# Mutating a minibinder against a cytochrome P460 domain-containing protein

A surface that mixes charged side chains, exposed backbone and small nonpolar patches poses a chemical problem: a binder has to cover the greasy parts while finding partners for the polar groups it takes away from water. Here such a site lay on the strands and loops of a cytochrome P460 domain-containing protein from Geobacteraceae.

Target sequence: MKKAVSILTIATLCGAAGAAYAAEQGSLPRNYEKWEKSKARIITDKKSMFYGIHYIYVNKKAMPTYKNGGANYPAGSRFVAVNYSIKEEGGKQVPGKKTMIVVMQRDKKQPETGGWRFVGFTPDGKPSGLDGKRDCFGCHEKDAKERGFVLSRYADFK

Starting minibinder, 63 residues: MKFEEKKYFKDGEEYNAYIESLYDQYEEAAKKGEATEEDEKELKRMLRIALKEFIKNHKSFFF

The predicted pose of the binder on its target:
């Protein structure tokens, strides 16, 4: 099934989802913790998959488009969302344990998820079974279509 | 060691509480010098199961 196209070059092919390419894209970026990191966001909607304390990391490729509120992210753009439980310390809500990690990776070969691949990970970096179309893209399409399907805004990042 | 098992979570708050309880059980043993490498492996296994079940149980949130 992995035609020469999908194994060799990136990119190219039309219509094919790159299963071989997805295997490489299915790993958690090893250096994401060195990227620009958002302030904490406390999400108190108990029905949200992201209930807890939420951080977003944005890599160098994505940052210019993100800062400008643009929609056309270049290849290599990545966002990593890290979620934590909420703990009370000294009357403050602080991050507890890491509970989930989700990566948005620019992938123009994924039109059904807006040209993004969504991959979920356990805190120790193993696949979580998250499905980008089923679990993620509906909200991104509804609320962020005009910003290239990126929900978070740089204005809230600092 | 044996961790309390839970595979259904009403919401994200219950999921977070279970994750915390797994760590609490492990860390309590570690403070006593009783946690082994196999206990850490089992903790990780339980964390992976919990997240997979949480995602599975809450798919409709995004439909």
């Amino acid at each position: 099934m992995k035609k020469a196209v999908s194994i060799l070059t990136i990119a190219t092919l039309c219509g094919a989802a790159g299963a071989a390419y997805a295997a490489e894209q299915g790993s958690l970026p090893r250096n994401y913790e060195k990227w620009e990191k958002s302030k904490a966001r406390i999400i108190t909607d108990k029905k949200s998959m992201f209930y807890g304390i939420h951080y977003i990391y944005v890599n160098k490729k994505a940052m210019p488009t993100y800062k400008n509120g643009g929609a056309n992210y270049p290849a290599g753009s990545r966002f990593v969302a890290v979620n934590y439980s909420i703990k009370e310390e000294g009357g403050k809500q602080v991050p507890g344990k890491k509970t989930m990690i989700v990566v948005m990776q620019r992938d123009k070969k994924q039109p059904e998820t807006g040209g993004w691949r969504f991959v979920g990970f356990t805190p120790d970096g193993k696949p979580s079974g998250l499905d980008g179309k089923r679990d993620c893209f509906g909200c991104h399409e509804k609320d962020a279509k005009e910003r290239g399907f990126v929900l978070s805004r740089y204005a809230d990042f600092k | 060691m044996k961790f309390e098992e839970k595979k259904y979570f009403k919401d994200g708050e219950e999921y977070n509480a279970y994750i915390e309880s797994l760590y609490d059980q492990y860390e309590e043993a570690a403070k006593k010098g009783e946690a082994t490498e196999e206990d850490e492996k089992e903790l990780k296994r339980m964390l992976r199961i919990a997240l997979k079940e949480f995602i599975k149980n809450h798919k409709s949130f995004f439909f």

The binder's first helix ran past target K46, Y51, S85, K97 and T99, while its second met target M49, M100 and the loop from T122 to L130. Each step mutated the best design so far, called the template, and was compared with it. All structures and outcomes were computed predictions of the interface, not laboratory measurements.

1. With E20F in the first helix and F62V in the C-terminal tail, the modelled interface deteriorated sharply. E20 had hydrogen-bonded to target S85 and the K97 backbone and formed a salt bridge with K87, whereas phenylalanine merely rested against K97. V62 lost the contact with target C136. The missing polar bonds were a plausible cause, although the step did not separate the mutations.

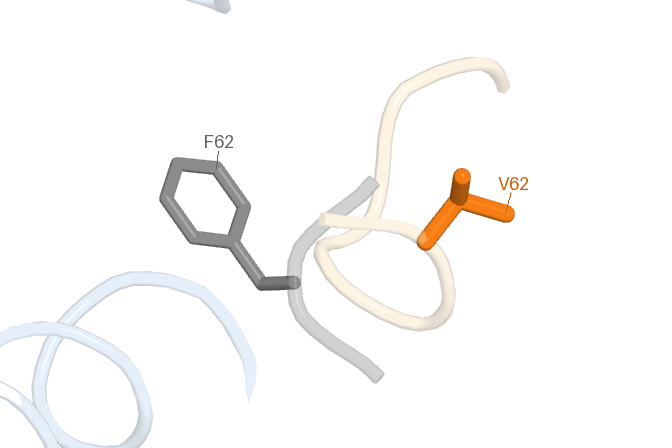
F62V is shown with the old binder laid onto the new pose, the old side chain gray and the new orange; target residues, blue in close-ups, are too distant to appear. In every panel, a dashed line is a polar contact in that particular model; the text counts only contacts that most of the models share.

2. After F54I, in the second helix, the modelled interface deteriorated. The phenyl ring had lain against target M49 and M100, which isoleucine only grazed. Methionines pack well against aromatic rings, and the shorter, branched side chain probably lacked the reach.

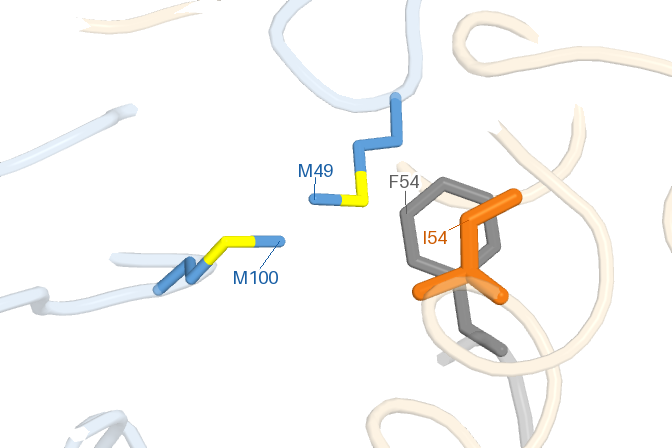
F54I is shown with target M49 and M100.

3. D11V, in the loop before the first helix, and K52R, in the second helix, left the modelled interface about the same. Position 11 moved from target K46 to K47, while R52 stayed against target S128 and added a hydrogen bond to the P127 backbone. The pose shifted and binder E13 gained a backbone bond with target K46, but with no net benefit the template was retained.

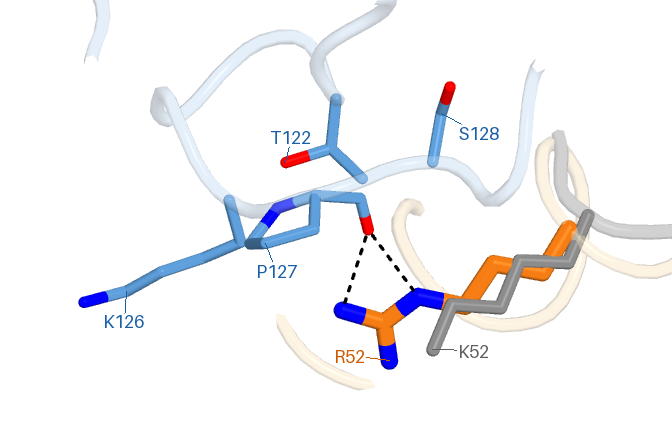
K52R appears beside target T122, K126, P127 and S128.

4. G12E and I19Y came together in the first helix, and the modelled interface deteriorated greatly. G12 had shared a backbone hydrogen bond with target K46, and I19 had touched target T99. The mutant could not be placed reliably, so crowding by either larger side chain remained only a guess.

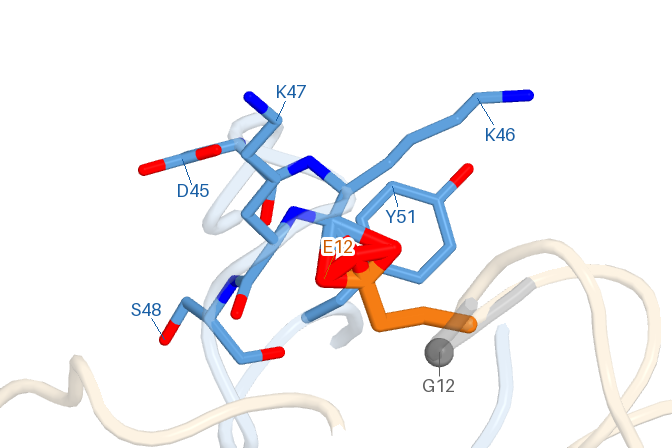
G12E is drawn with target D45, K46, K47, S48 and Y51.

5. Pairing E27Y in the first helix with F62I in the tail made little difference to the modelled interface. Tyrosine gave up the salt bridge to target K97, and I62 traded packing on target C136 for faint contact with S48 and C139. Neither original interaction therefore seemed essential.

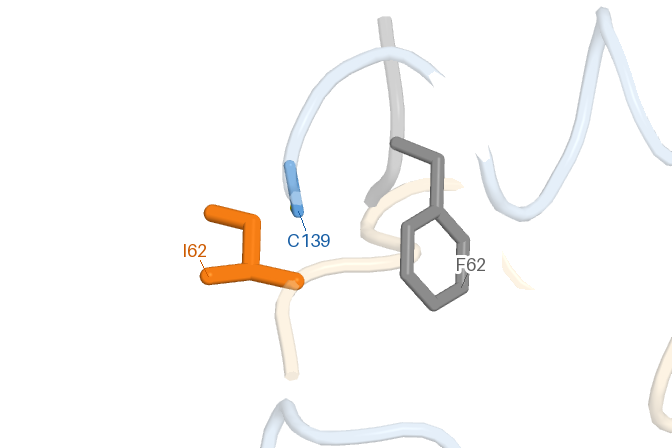
F62I is shown near target C139, with the old binder laid onto the new pose.

6. With F62P alone, the modelled interface held roughly level. Proline kept the contact with target C136 and also reached F50, V102 and H140. However, binder N16 lost its hydrogen bond to the target Y51 backbone, and E20 its salt bridge to target K87. Gains and losses may have cancelled, and the starting design remained the template.

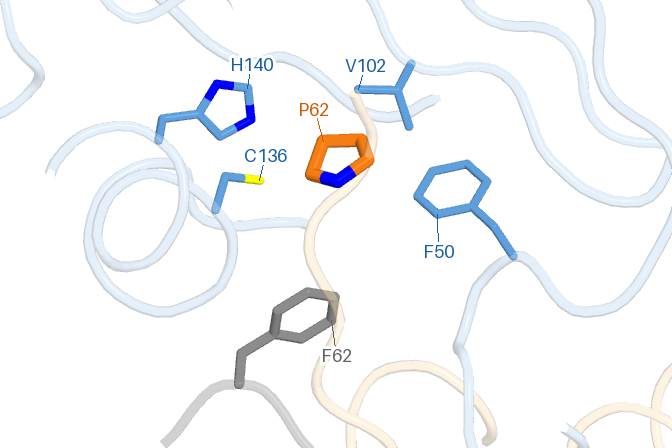
F62P appears among target F50, V102, C136 and H140, with the old binder overlaid on the new pose.

7. After L47I, in the second helix, the modelled interface improved. Leucine had made no lasting contact, whereas isoleucine settled against target P123. The two side chains are equal in size, so the gain probably came from shape, with branching nearer the backbone suiting the nonpolar proline ring. This design became the template.

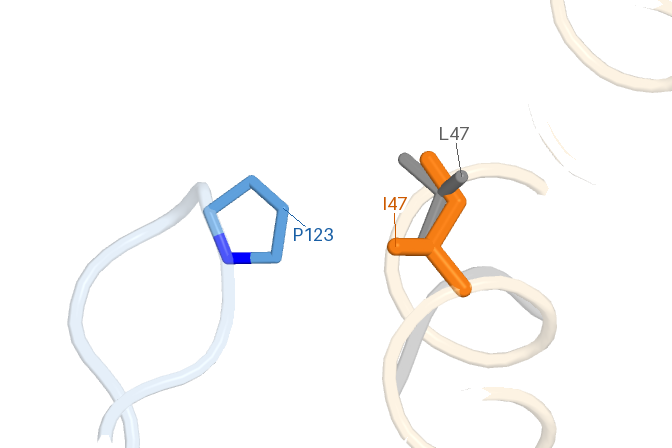
L47I is shown with target P123.

8. D11S in the loop and F62P in the tail were combined, and the modelled interface improved. Position 11 switched from target K46 to K47, and binder G12 and E13 gained backbone hydrogen bonds with target S48 and K46, respectively, though binder F54 left target M100. Position 62 had no stable contact in either this template or the mutant. A small serine may have let the backbones pair more closely, but neither mutation was tested alone on this template. Both were carried forward with L47I.

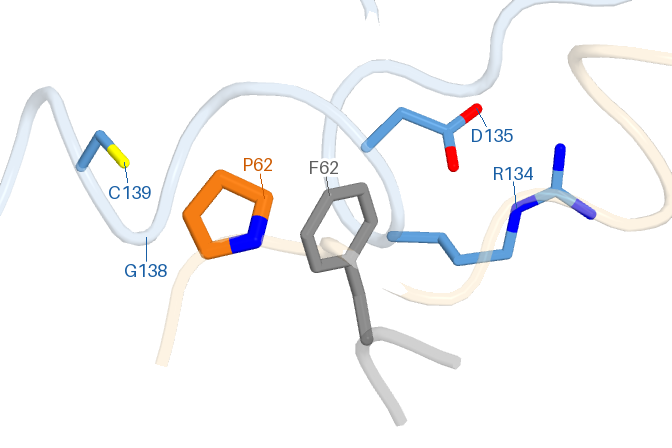
F62P is drawn with target R134, D135, G138 and C139, the old binder laid onto the new pose.

9. With I47F, in the second helix, the modelled interface deteriorated severely. The ring touched target T122 as well as P123, but the pose shifted. Despite new contacts elsewhere, binder R48 lost its salt bridge to target D124, E20 its bond to the target K97 backbone, and K52 its contact with target S128. The extra bulk apparently levered the binder out of position.

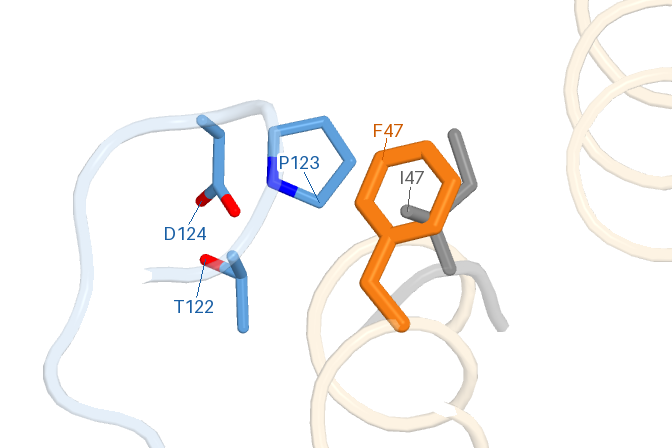
I47F appears beside target T122, P123 and D124.

10. E20W in the first helix came with P62M in the tail, and the modelled interface deteriorated sharply. Tryptophan lay across target S85, K87, G96 and K97 without the glutamate's hydrogen bonds, while position 62 stayed unengaged. Binder S11 also left target K47, and G12 lost its bond to target S48. As in step 1, aromatic packing seemed a poor substitute for polar bonds, though the tail mutation could have contributed.

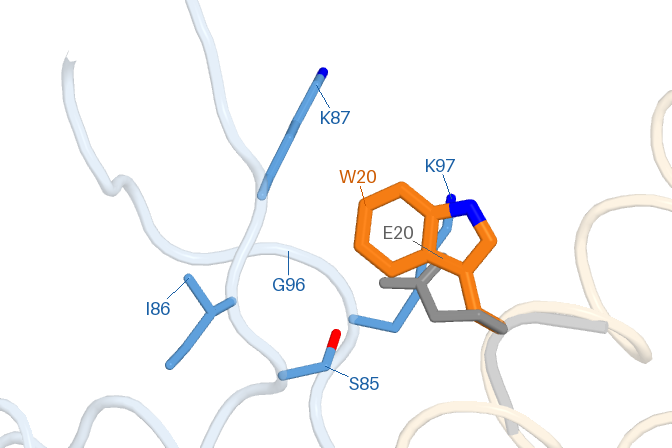
E20W is shown with target S85, I86, K87, G96 and K97.

11. When R48Y was made in the second helix, the modelled interface deteriorated. Arginine had lain along target T122 and K126 and paired its charge with D124. Tyrosine kept only the T122 contact, and binder I55 slipped off target M49. This suggested that a long, positive side chain suited the acidic spot in the target loop.

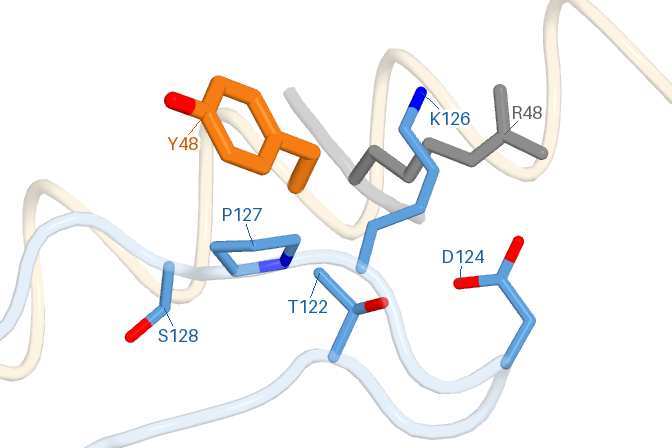
R48Y is drawn with target T122, D124, K126, P127 and S128.

12. With I47F in the second helix and F63L at the C-terminus, the modelled interface deteriorated. Unlike the unengaged F63, leucine nestled among target residues including I56, F79, V102 and M104 and formed backbone bonds with L151 and S152. F47 again touched target T122 and P123, the pose shifted, and binder R48 and E20 lost their respective links to target D124 and the K97 backbone. The decline was smaller than with I47F alone, so the new tail contacts may have partly compensated.

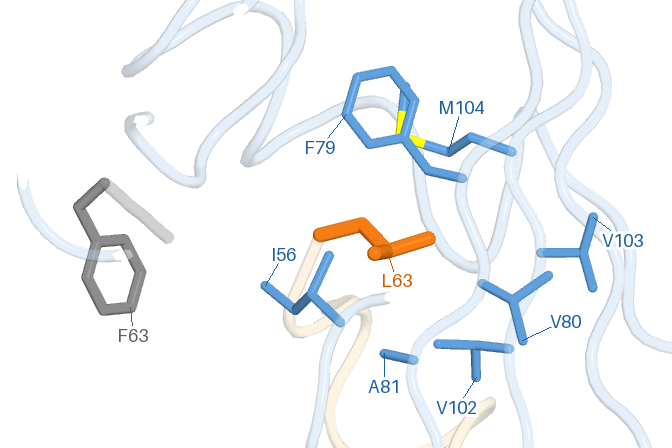
F63L appears among target I56, F79, V80, A81, V102, V103 and M104, with the old binder overlaid on the new pose.

13. Y23Q, in the first helix, caused the modelled interface to deteriorate greatly. Glutamine still touched target K97 and added a hydrogen bond to the K98 backbone, while binder D24 gained a salt bridge to K97. But the pose moved, costing binder E20 its packing on target S85 and its bond to the K97 backbone, and E13 its backbone bond to target K46. The tyrosine ring had probably steadied the helix against the lysine.

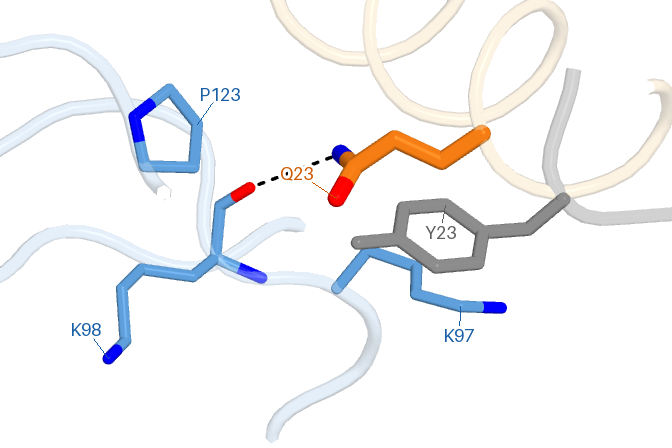
Y23Q is shown with target K97, K98 and P123.

14. Following I55M, in the second helix, the modelled interface deteriorated steeply. Isoleucine had spanned target M49, S128 and L130, whereas methionine touched L130 and D135. The binder shifted, its R48 parting from target D124 and K126 and its K52 from S128. A compact, branched side chain likely seated this helix better than a long, flexible one.

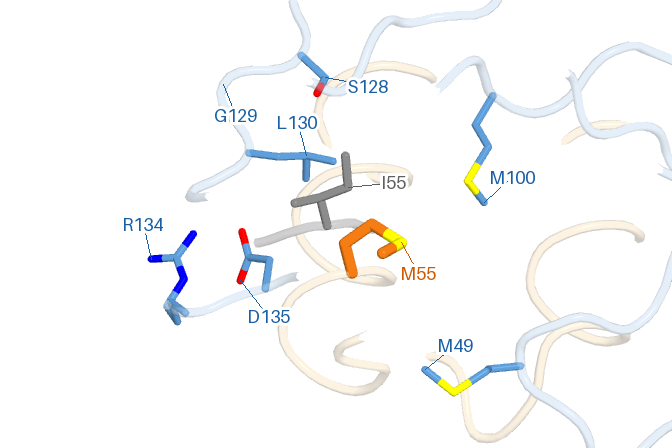
I55M is drawn with target residues including M49, S128, L130 and D135.

15. F61E, in the tail, left the modelled interface essentially unchanged. F61 had no persistent contact in the template, and glutamate only brushed target K47, which probably explained the tolerance. Elsewhere, the backbone of binder I55 gained a hydrogen bond to target R134, while binder R48 came near the like-charged target K126. The mutation was not kept.

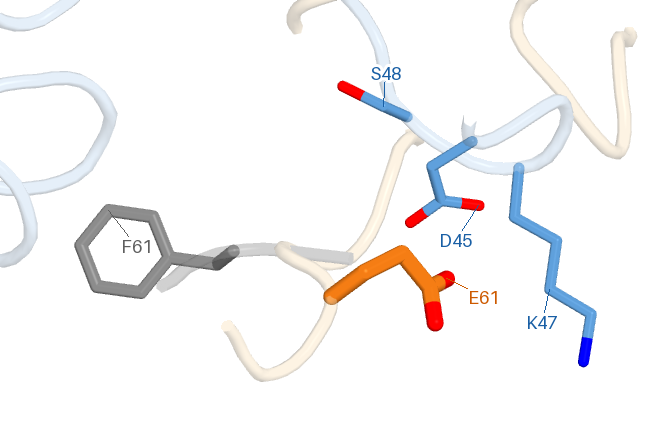
F61E appears near target D45, K47 and S48, with the old binder laid onto the new pose.

16. With I47P, in the second helix, the modelled interface deteriorated. Proline scarcely reached target P123, where isoleucine had packed, and binder I55 lost target M49, although binder S60 gained contact with target R134. Lacking a backbone amide hydrogen, proline may also have disturbed the helix.

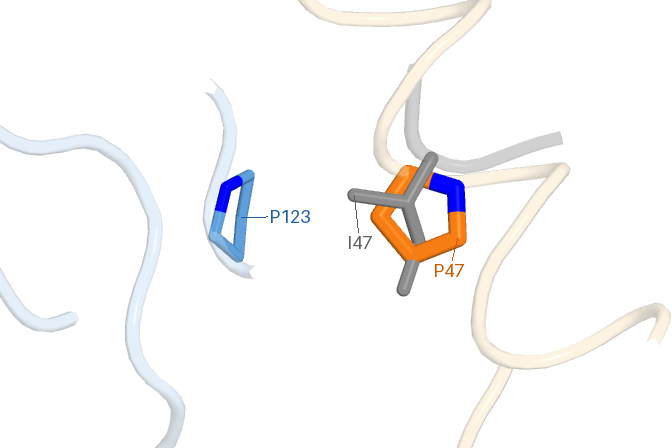
I47P is shown with target P123.

The best design was the template from step 8, carrying D11S, L47I and F62P. Its modelled interface was confidently predicted and greatly improved over the start.

Final sequence: MKFEEKKYFKSGEEYNAYIESLYDQYEEAAKKGEATEEDEKELKRMIRIALKEFIKNHKSFPF

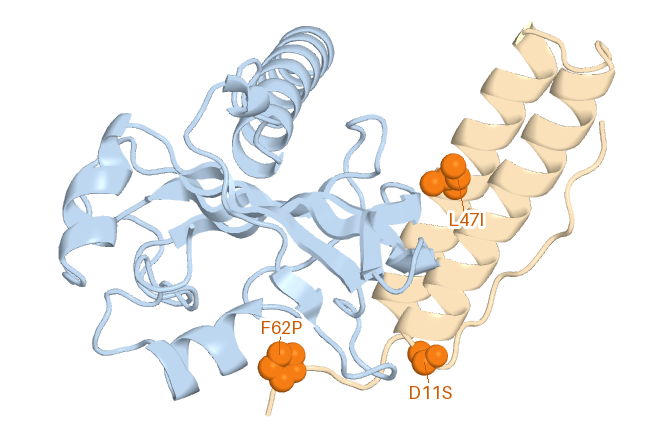
The final complex is shown with the target pale blue, the binder pale orange and the side chains from D11S, L47I and F62P as orange spheres.

Along the binder's first helix, the predictions favored polar bonds that often engaged the target's backbone. G12 and E13 paired with the target loop from K46 to S48, Y15 and N16 bonded to the backbones of target T99 and Y51, and E20 bonded to target S85 and K97, with aromatic Y23 against that lysine. Serine at 11 was favored only in combination with proline at 62.

Along the second helix, they favored closely fitted hydrophobic side chains: isoleucine at 47 against target P123, phenylalanine at 54 against M49, and isoleucine at 55 across M49, S128 and L130. Binder L51, never varied, covered target M100, and arginine at 48 supplied the charge for target D124.

Binder positions 27, 61 and 62 appeared tolerant. The predictions disfavored phenylalanine or proline at 47, tyrosine at 48, methionine at 55 and the ring-removing mutations at 23 and 54, as well as the pairs that placed an aromatic at 20 or enlarged 12 and 19. New contacts never made up the difference in designs that lost the bond from E20 to the target K97 backbone or the salt bridge from R48 to target D124.